# A nanobody interface with the putative sporulation protein YqfC

The target, YqfC from Eubacteriales (possibly a single domain of it): MKQEGKGAMKRLPSLYKEAMNHAPFLQFNSNKEVTLDGCRGILEYQKEIIRVNTGAMIIAFKGRGLNIKCLTTSSVVIGGYITAVEFLR

The starting nanobody: QVQLAETGGGLVQPGGARTLSCAASESISSFLAMGWYRQAPGKPRELVAEIFSNGDTNYGDSLKGRFTISRDNAANTVNLQMNNLAPEDTALYYCNAKGNRGDRIYEYWGQGTQVTVSS

Predicted complex (target, then binder):
């Protein structure tokens, strides 16, 4: 069952997450830090590339001095100098 | 499955030091990250320290350089050196490990070891 906001609020409740089980959410702080919600696995962890499985897609973060600042079973925070992000199916 | 066993807890006086060790039933090199969390009564569990497979470390904000995490591959342990302990460091300290199993991250917890800083 979906959740619908009353009064056409722009808040994105659990309905959005429920409908898009495999939809990652990324929040960048410039090109120095990204928070990825929807991380399922870390496929590659190198200073130049971190590849993350999110379920339906793989996200590759490319750059220099990349490091994991925080990791849970569903999220990752990546720091360093990010030069590219690729979305792969 | 993966077993994590903490040792080194106990009673310590303020200003004292203590080393916690976490032994794993699998090689610690197989994990993406291993580390320590703590939970004081009435407070949420919080990160103390984490060490990643590439050697990078991450520390909780409240620790300000008093704690050091390290790996001992020969002993197959991850260790937490705690210095200048204070009553606010009293908590149940849990070992945690995160690893890739195929294309997923799995997380494992120890039973915890109590550290009590006496007043």
């Amino acid at each position: 069952m979906k959740q619908e906001g009353k009064g056409a609020m722009k808040r994105l409740p659990s309905l959005y997450k429920e409908a898009m089980n495999h939809a990652p959410f990324l929040q960048f702080n410039s090109n120095k830090e990204v928070t990825l919600d929807g991380c399922r696995g870390i496929l590659e962890y190198q200073k130049e590339i971190i590849r993350v499985n999110t379920g339906a897609m793989i996200i590759a973060f490319k750059g220099r001095g990349l490091n994991i600042k925080c990791l849970t079973t569903s999220s990752v925070v990546i720091g360093g100098y990010i030069t590219a992000v690729e979305f792969l199916r | 499955q993966v077993q994590l066993a903490e040792t080194g807890g106990g009673l310590v006086q303020p200003g004292g030091a203590r080393t916690l060790s976490c032994a794993a039933s699998e090689s610690i090199s197989s994990f993406l990250a291993m580390g320590w969390y703590r939970q004081a009564p009435g407070k949420p569990r919080e990160l103390v320290a984490e060490i990643f497979s590439n050697g990078d470390t991450n520390y909780g904000d409240s620790l300000k350089g008093r704690f050091t995490i390290s790996r001992d591959n020969a002993a197959n342990t991850v260790n937490l050196q705690m210095n200048n302990l204070a009553p606010e460091d009293t908590a149940l300290y849990y070992c945690n490990a995160k690893g890739n199993r195929g294309d997923r991250i799995y997380e494992y917890w120890g039973q915890g070891t109590q550290v009590t800083v006496s007043s």

The site lay on the strands and loops around target residues 39–47 and 66–76. At the start, the binder's CDR1 rested on Ile42 and Leu71, its CDR2 gathered around Tyr45, and its CDR3 ran beside Arg40 and Gly41 and reached Thr73. Numbering is sequential along each chain and follows no antibody scheme.

All structures and changes in binding described here were computed, not measured. Each design was made from the best so far, the incumbent, and compared with it.

## The three loops around target Leu71

Lys98Arg with Arg104Gln gave a predicted loss. The binder's Lys98 had lain against target Leu71 and Thr72, while its Arg104 sat near the like-charged target Arg40. Removing that charge might have been expected to help, but the pair yielded no reliable pose, and the two effects could not be separated.

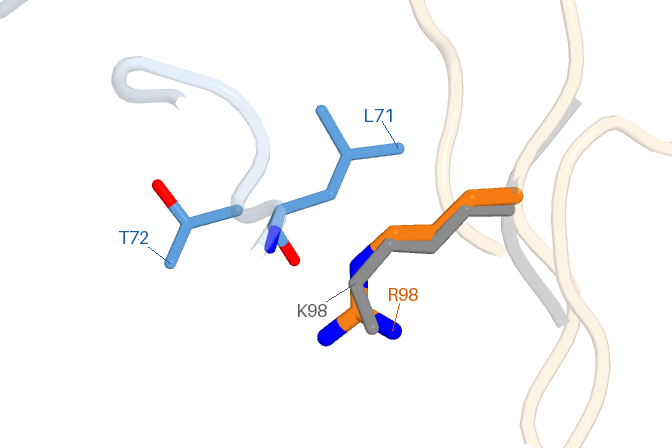
Lys98Arg near Leu71 and Thr72, with the old side chain gray, the new one orange and target residues blue. Here and below, any dashes link polar atoms that lie close in one sampled model; the text goes by what most predictions agree on, which may be fewer bonds.

Phe52Met brought a predicted gain and became the incumbent. Methionine kept the ring's contacts with target Tyr45 and Ile68 but gave up Leu71. The binder's Asn58 gained a hydrogen bond to the Ile68 backbone, while its Asp56 lost one to Tyr45. A flexible, nonpolar side chain perhaps let CDR2 settle more comfortably.

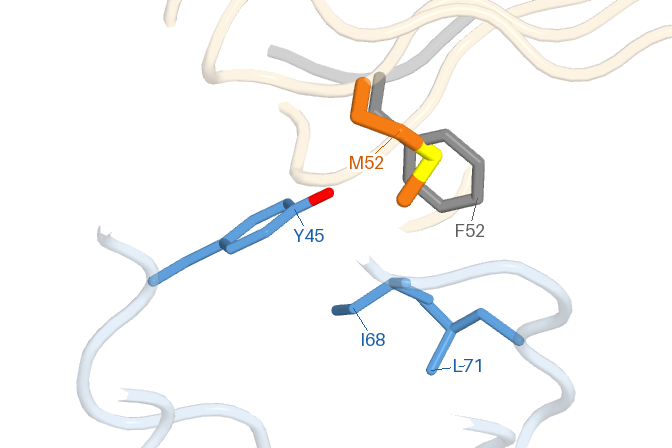
Phe52Met with target Tyr45, Ile68 and Leu71.

A predicted loss followed Leu32Tyr. The ring added target Tyr45 to leucine's partners, Ile42 and Leu71, but the binder's Met52 and Asn54 came away from Tyr45, and its Asp56 lost a salt bridge to target Lys47. The new CDR1 contact seemed to come at CDR2's expense.

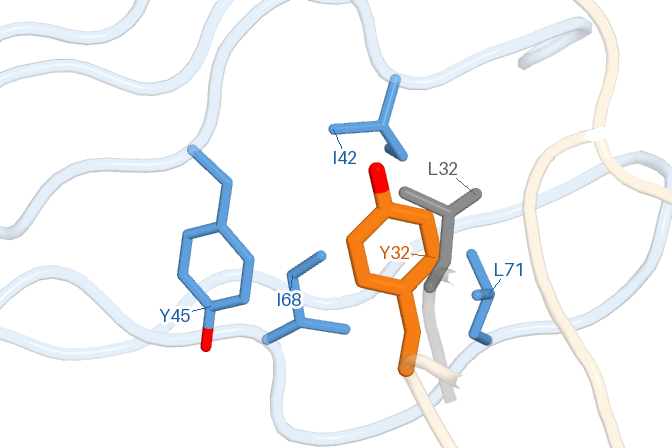
Leu32Tyr among target Ile42, Tyr45, Ile68 and Leu71.

Leu32Val with Ile105Lys also produced a predicted loss. The binder docked differently, with Val32 touching target Ile42 and Tyr45 but not Leu71. Ile105 had covered target Arg40, Gly41, Leu71 and Thr73 and formed a backbone hydrogen bond with Arg40, whereas lysine held no lasting contact. A positive charge plausibly suited this spot poorly, although the valine may have contributed.

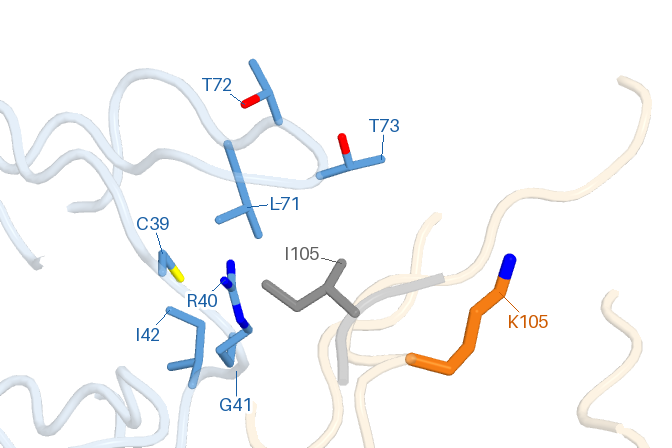
Ile105Lys beside target Arg40, Gly41, Leu71 and Thr73.

For Ile105Leu with Glu107Gln the predicted gain was large, and both swaps were carried forward. Leu105 nestled among target Cys39, Gly41, Ile42, Leu71 and Thr73, its backbone now bonding to Thr73 instead of Arg40. Glu107 had only grazed Thr73, but the neutral Gln107 lay against Leu71.

The pose shifted as well. The binder's Ala33 and Glu50 met target Tyr45, Glu50 with a hydrogen bond, while its Leu32, Met52 and Asn54 left Leu71, Ile68 and Tyr45, respectively. The benefit could have come from either swap or both.

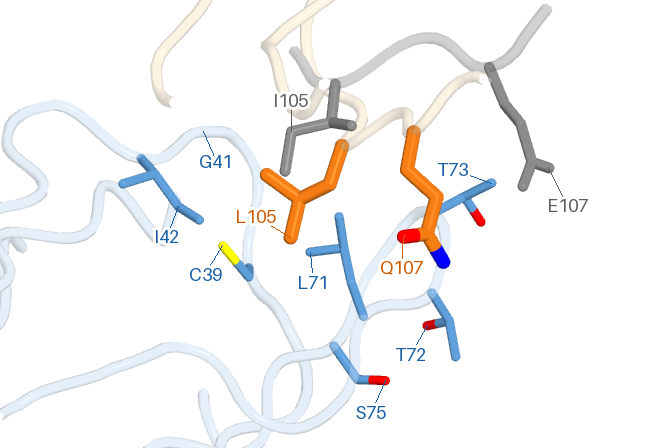
Ile105Leu and Glu107Gln near target Cys39, Gly41, Ile42, Leu71 and Thr73.

## The Ile42–Tyr45 surface and the Thr73 patch

Leu32Asn caused a large predicted loss. The binder's leucine had rested on target Ile42, and with asparagine the complex could not be modelled confidently. A small polar amide was probably a poor partner for that hydrocarbon side chain.

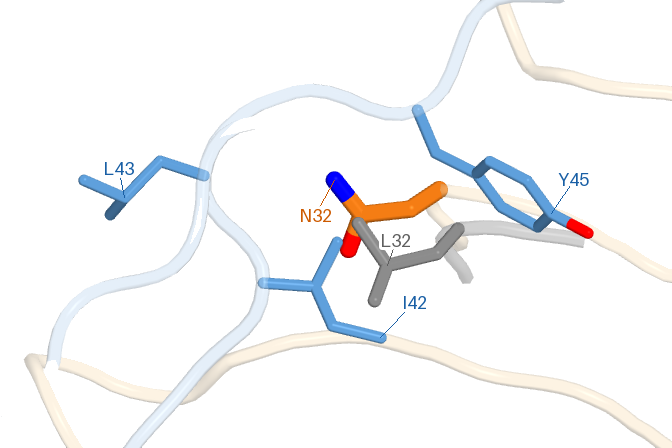
Leu32Asn near target Ile42, Leu43 and Tyr45.

Glu50Leu with Tyr106Trp likewise led to a large predicted loss. Leucine could not reproduce the glutamate's hydrogen bond to target Tyr45 and only brushed residues 68–71. Binder position 106 stayed peripheral, skimming Thr73 instead of Leu71. As the pose moved, the binder's Asn54 and Asp56 returned to Tyr45 and its Ala33 left. This suggested that Glu50 helped hold the incumbent's pose, though its swap was not tested alone.

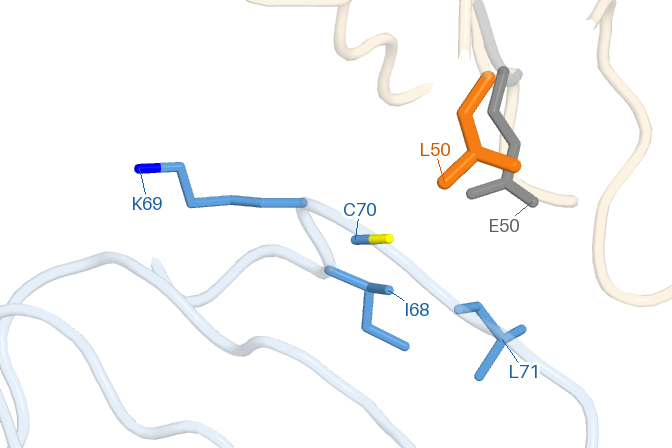
Glu50Leu near target Ile68, Lys69, Cys70 and Leu71, with the old binder laid onto the new pose.

Combining Arg104Ser and Leu105Trp gave a large predicted loss, with no dependable pose. Both original residues had touched target Thr73. Tryptophan may have been too bulky for leucine's niche, or serine too short to replace arginine's contact.

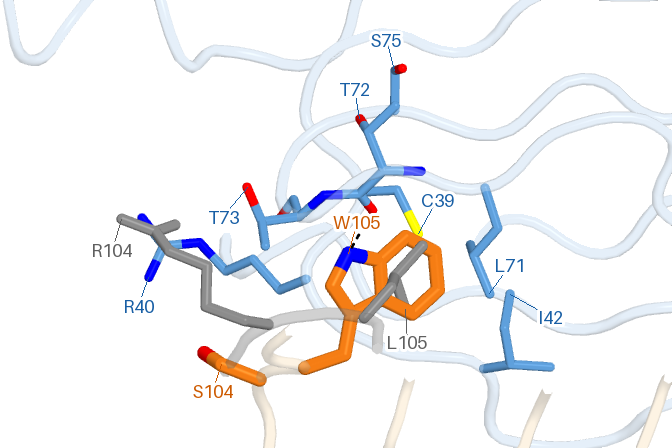
Leu105Trp and Arg104Ser near target Cys39, Arg40, Leu71 and Thr73.

The predicted loss was again large for Glu50Tyr with Leu105Val, and the placement of the binder became uncertain. Two contact points had changed at once: a ring replaced the carboxylate bonded to target Tyr45, and a shorter side chain replaced the leucine between Gly41 and Thr73. Either could have been responsible.

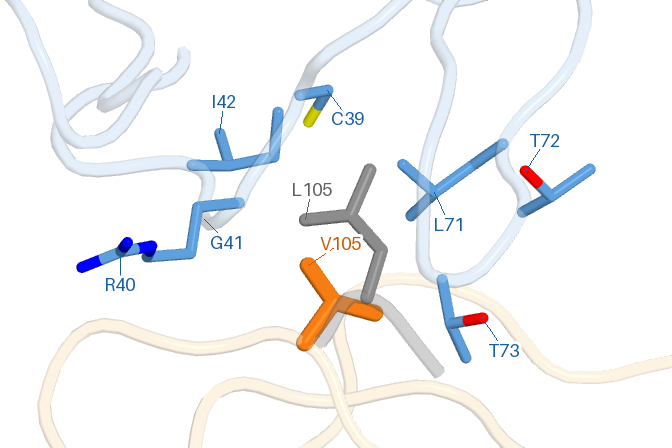
Leu105Val among target Cys39, Gly41, Leu71 and Thr73.

Ala33Gly on its own incurred a large predicted loss. Alanine's methyl group had touched target Tyr45, and glycine made no stable contact. The pose shifted, the binder's Glu50 lost its hold on Tyr45, and its Asn54 and Asp56 took over there. The methyl apparently helped seat the tyrosine, although glycine may also have loosened the binder's backbone.

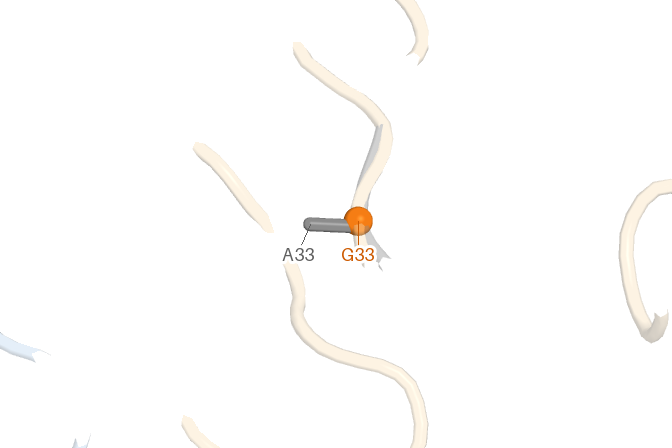
Ala33Gly, with the old binder laid onto the new pose and no target residue close enough to draw.

Leu32Asn, now paired with Gly102Gln, again gave a large predicted loss and no trustworthy pose. The binder's Gly102 had scarcely reached target Arg40. Since asparagine opposite Ile42 had done similar damage alone, this design revealed little about the glutamine.

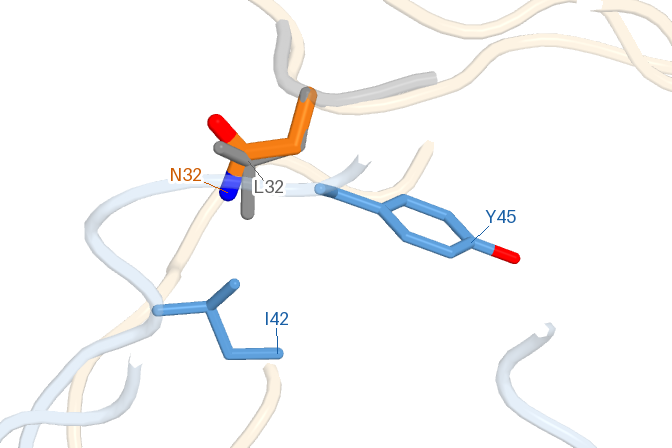
Leu32Asn near target Ile42 and Tyr45, with the variant laid onto the earlier design's pose.

With Leu32Arg, too, the predicted loss was large and the pose unresolved. The swap put a long, charged side chain where leucine had covered target Ile42. Together with the asparagine result, it implied that this surface favored a nonpolar partner.

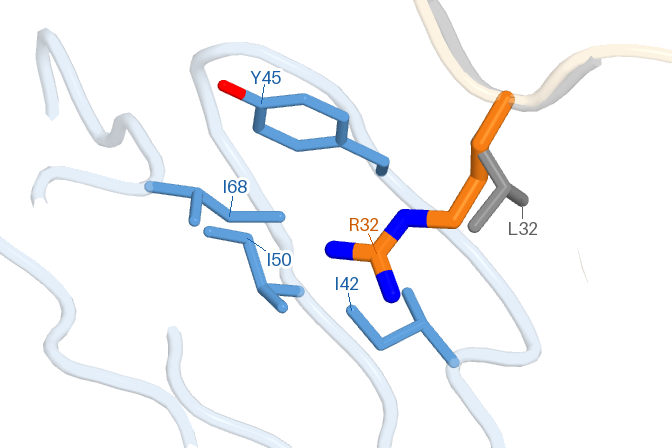
Leu32Arg near target Ile42, Tyr45 and Ile68, with the variant laid onto the earlier design's pose.

## The flanks at target Lys47 and Arg40, and the surface between

Ala33Val with Gly102Ala resulted in a large predicted loss. Valine still touched target Tyr45, and position 102 remained marginal to Arg40, but the binder's Asp56 lost both its packing and its hydrogen bond with target Lys47. Valine may have nudged CDR2 away, or alanine strained CDR3; the contacts alone hardly explained so large an effect.

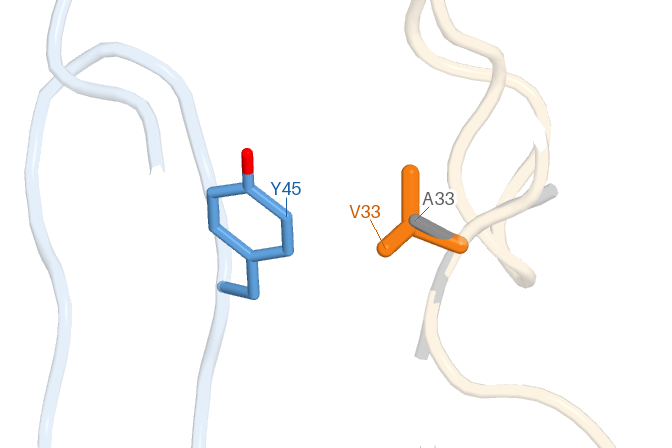
Ala33Val against target Tyr45.

Leu32Ile with Asn58Tyr gave a large predicted loss and could not be docked with confidence. Isoleucine kept a nonpolar group for target Ile42 but branched closer to the backbone, while tyrosine added bulk where the binder's Asn58 had only skirted target Asn67. Neither change of shape could be singled out.

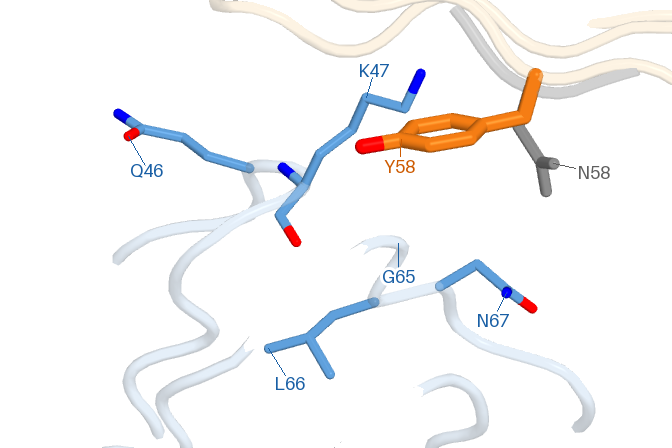
Asn58Tyr near target Lys47, Leu66 and Asn67, with the variant laid onto the earlier design's pose.

Thr57Ala with Leu105Met produced a predicted loss. Binder position 57 kept its hydrogen bond to target Lys47, which used the backbone and so needed no threonine. Methionine spread to target Ser74 and Ser75 but left Thr73, and its backbone bond reverted to Arg40. The binder's Asp103 gained a salt bridge to Arg40, but its Arg104 approached that same positive charge, and its Asp56 lost a bond to Lys47. The repositioning of CDR3 was a plausible, unproven cause.

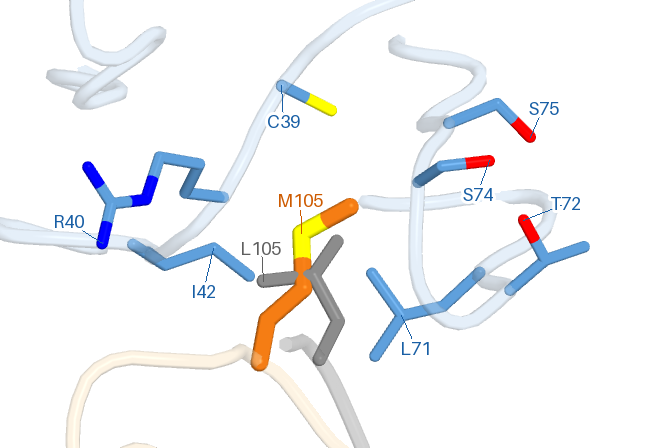
Leu105Met among target Cys39, Arg40, Leu71, Ser74 and Ser75.

A large predicted loss accompanied Gly102Ala with Asp103Gly. Aspartate had leaned on target Arg40, which glycine barely reached, and Ala102 found no steady partner. The binder's Arg104 lost its contact with target Thr73, Leu105 its backbone bond there, and Lys98 its contact with Ile68. Moving the glycine perhaps reshaped the loop. Both designs containing Gly102Ala fared poorly, but neither isolated it.

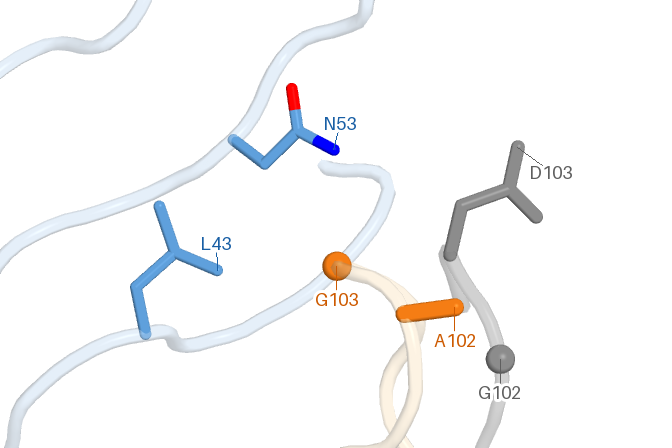
Asp103Gly and Gly102Ala near target Leu43 and Asn53, with the old binder laid onto the new pose.

Leu32Phe yielded a predicted gain and became the incumbent. Where leucine had touched only target Ile42, the ring spanned Ile42, Tyr45 and Ile68. This wider nonpolar contact apparently outweighed the binder's Lys98 leaving Ile68 and its Leu105 leaving Ile42. Tyrosine's earlier loss could have reflected its hydroxyl group or the different pose in which it was tried.

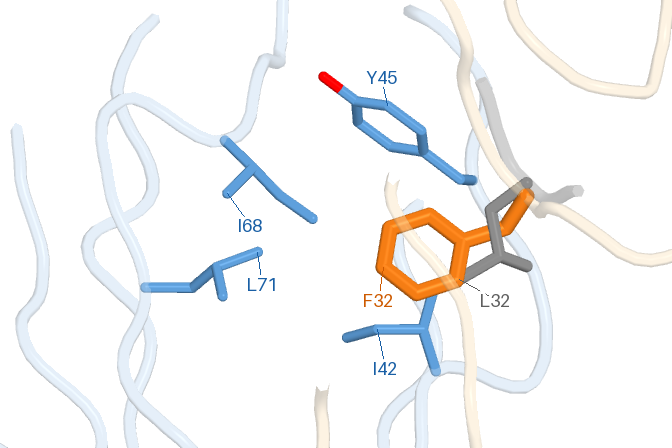
Leu32Phe among target Ile42, Tyr45, Ile68 and Leu71.

Asp103Trp left predicted binding essentially unchanged and was not kept. Tryptophan lay against target Arg40 as aspartate had, suggesting that this contact did not require a negative charge.

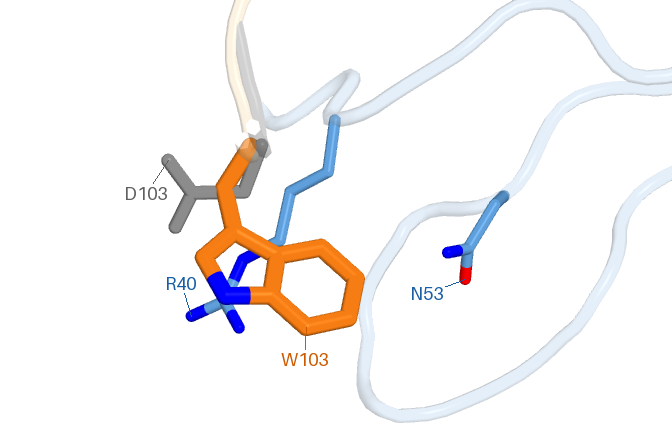
Asp103Trp beside target Arg40 and Asn53.

## What the target wants from a binder

The best design carried Leu32Phe, Phe52Met, Ile105Leu and Glu107Gln, with a confidently modelled interface and a large predicted gain over the start.

Its sequence: QVQLAETGGGLVQPGGARTLSCAASESISSFFAMGWYRQAPGKPRELVAEIMSNGDTNYGDSLKGRFTISRDNAANTVNLQMNNLAPEDTALYYCNAKGNRGDRLYQYWGQGTQVTVSS

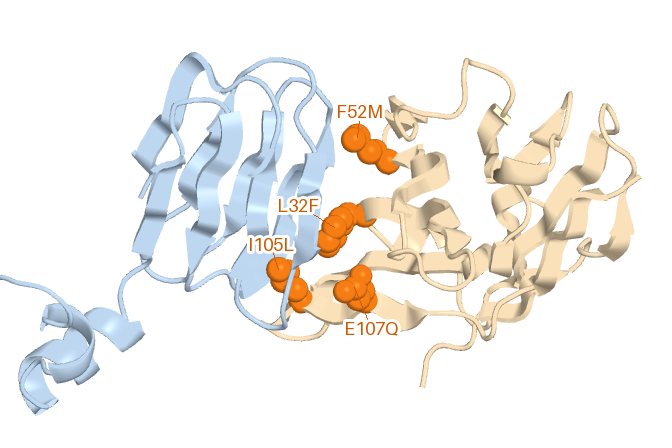
The whole final complex, with the target pale blue, the binder pale orange and side chains that differ from the start as orange spheres.

The predictions favored nonpolar cover for target Ile42, Tyr45 and Ile68, best supplied by phenylalanine at binder position 32. Around Tyr45 they favored a small alanine at 33, a flexible methionine at 52 and a hydrogen-bonding glutamate at 50, with the binder's Asp56 and Thr57 holding target Lys47 nearby.

In CDR3 they favored leucine at 105, filling the niche by target Cys39, Gly41, Leu71 and Thr73 and pairing its backbone with Thr73, together with glutamine at 107 against Leu71. Position 103 accepted either aspartate or tryptophan.

The clearest things to avoid were asparagine or arginine at binder position 32 and glycine at 33. The predictions also disfavored replacing Glu50, Gly102 or Leu105 and enlarging Ala33, although that evidence came only from paired swaps.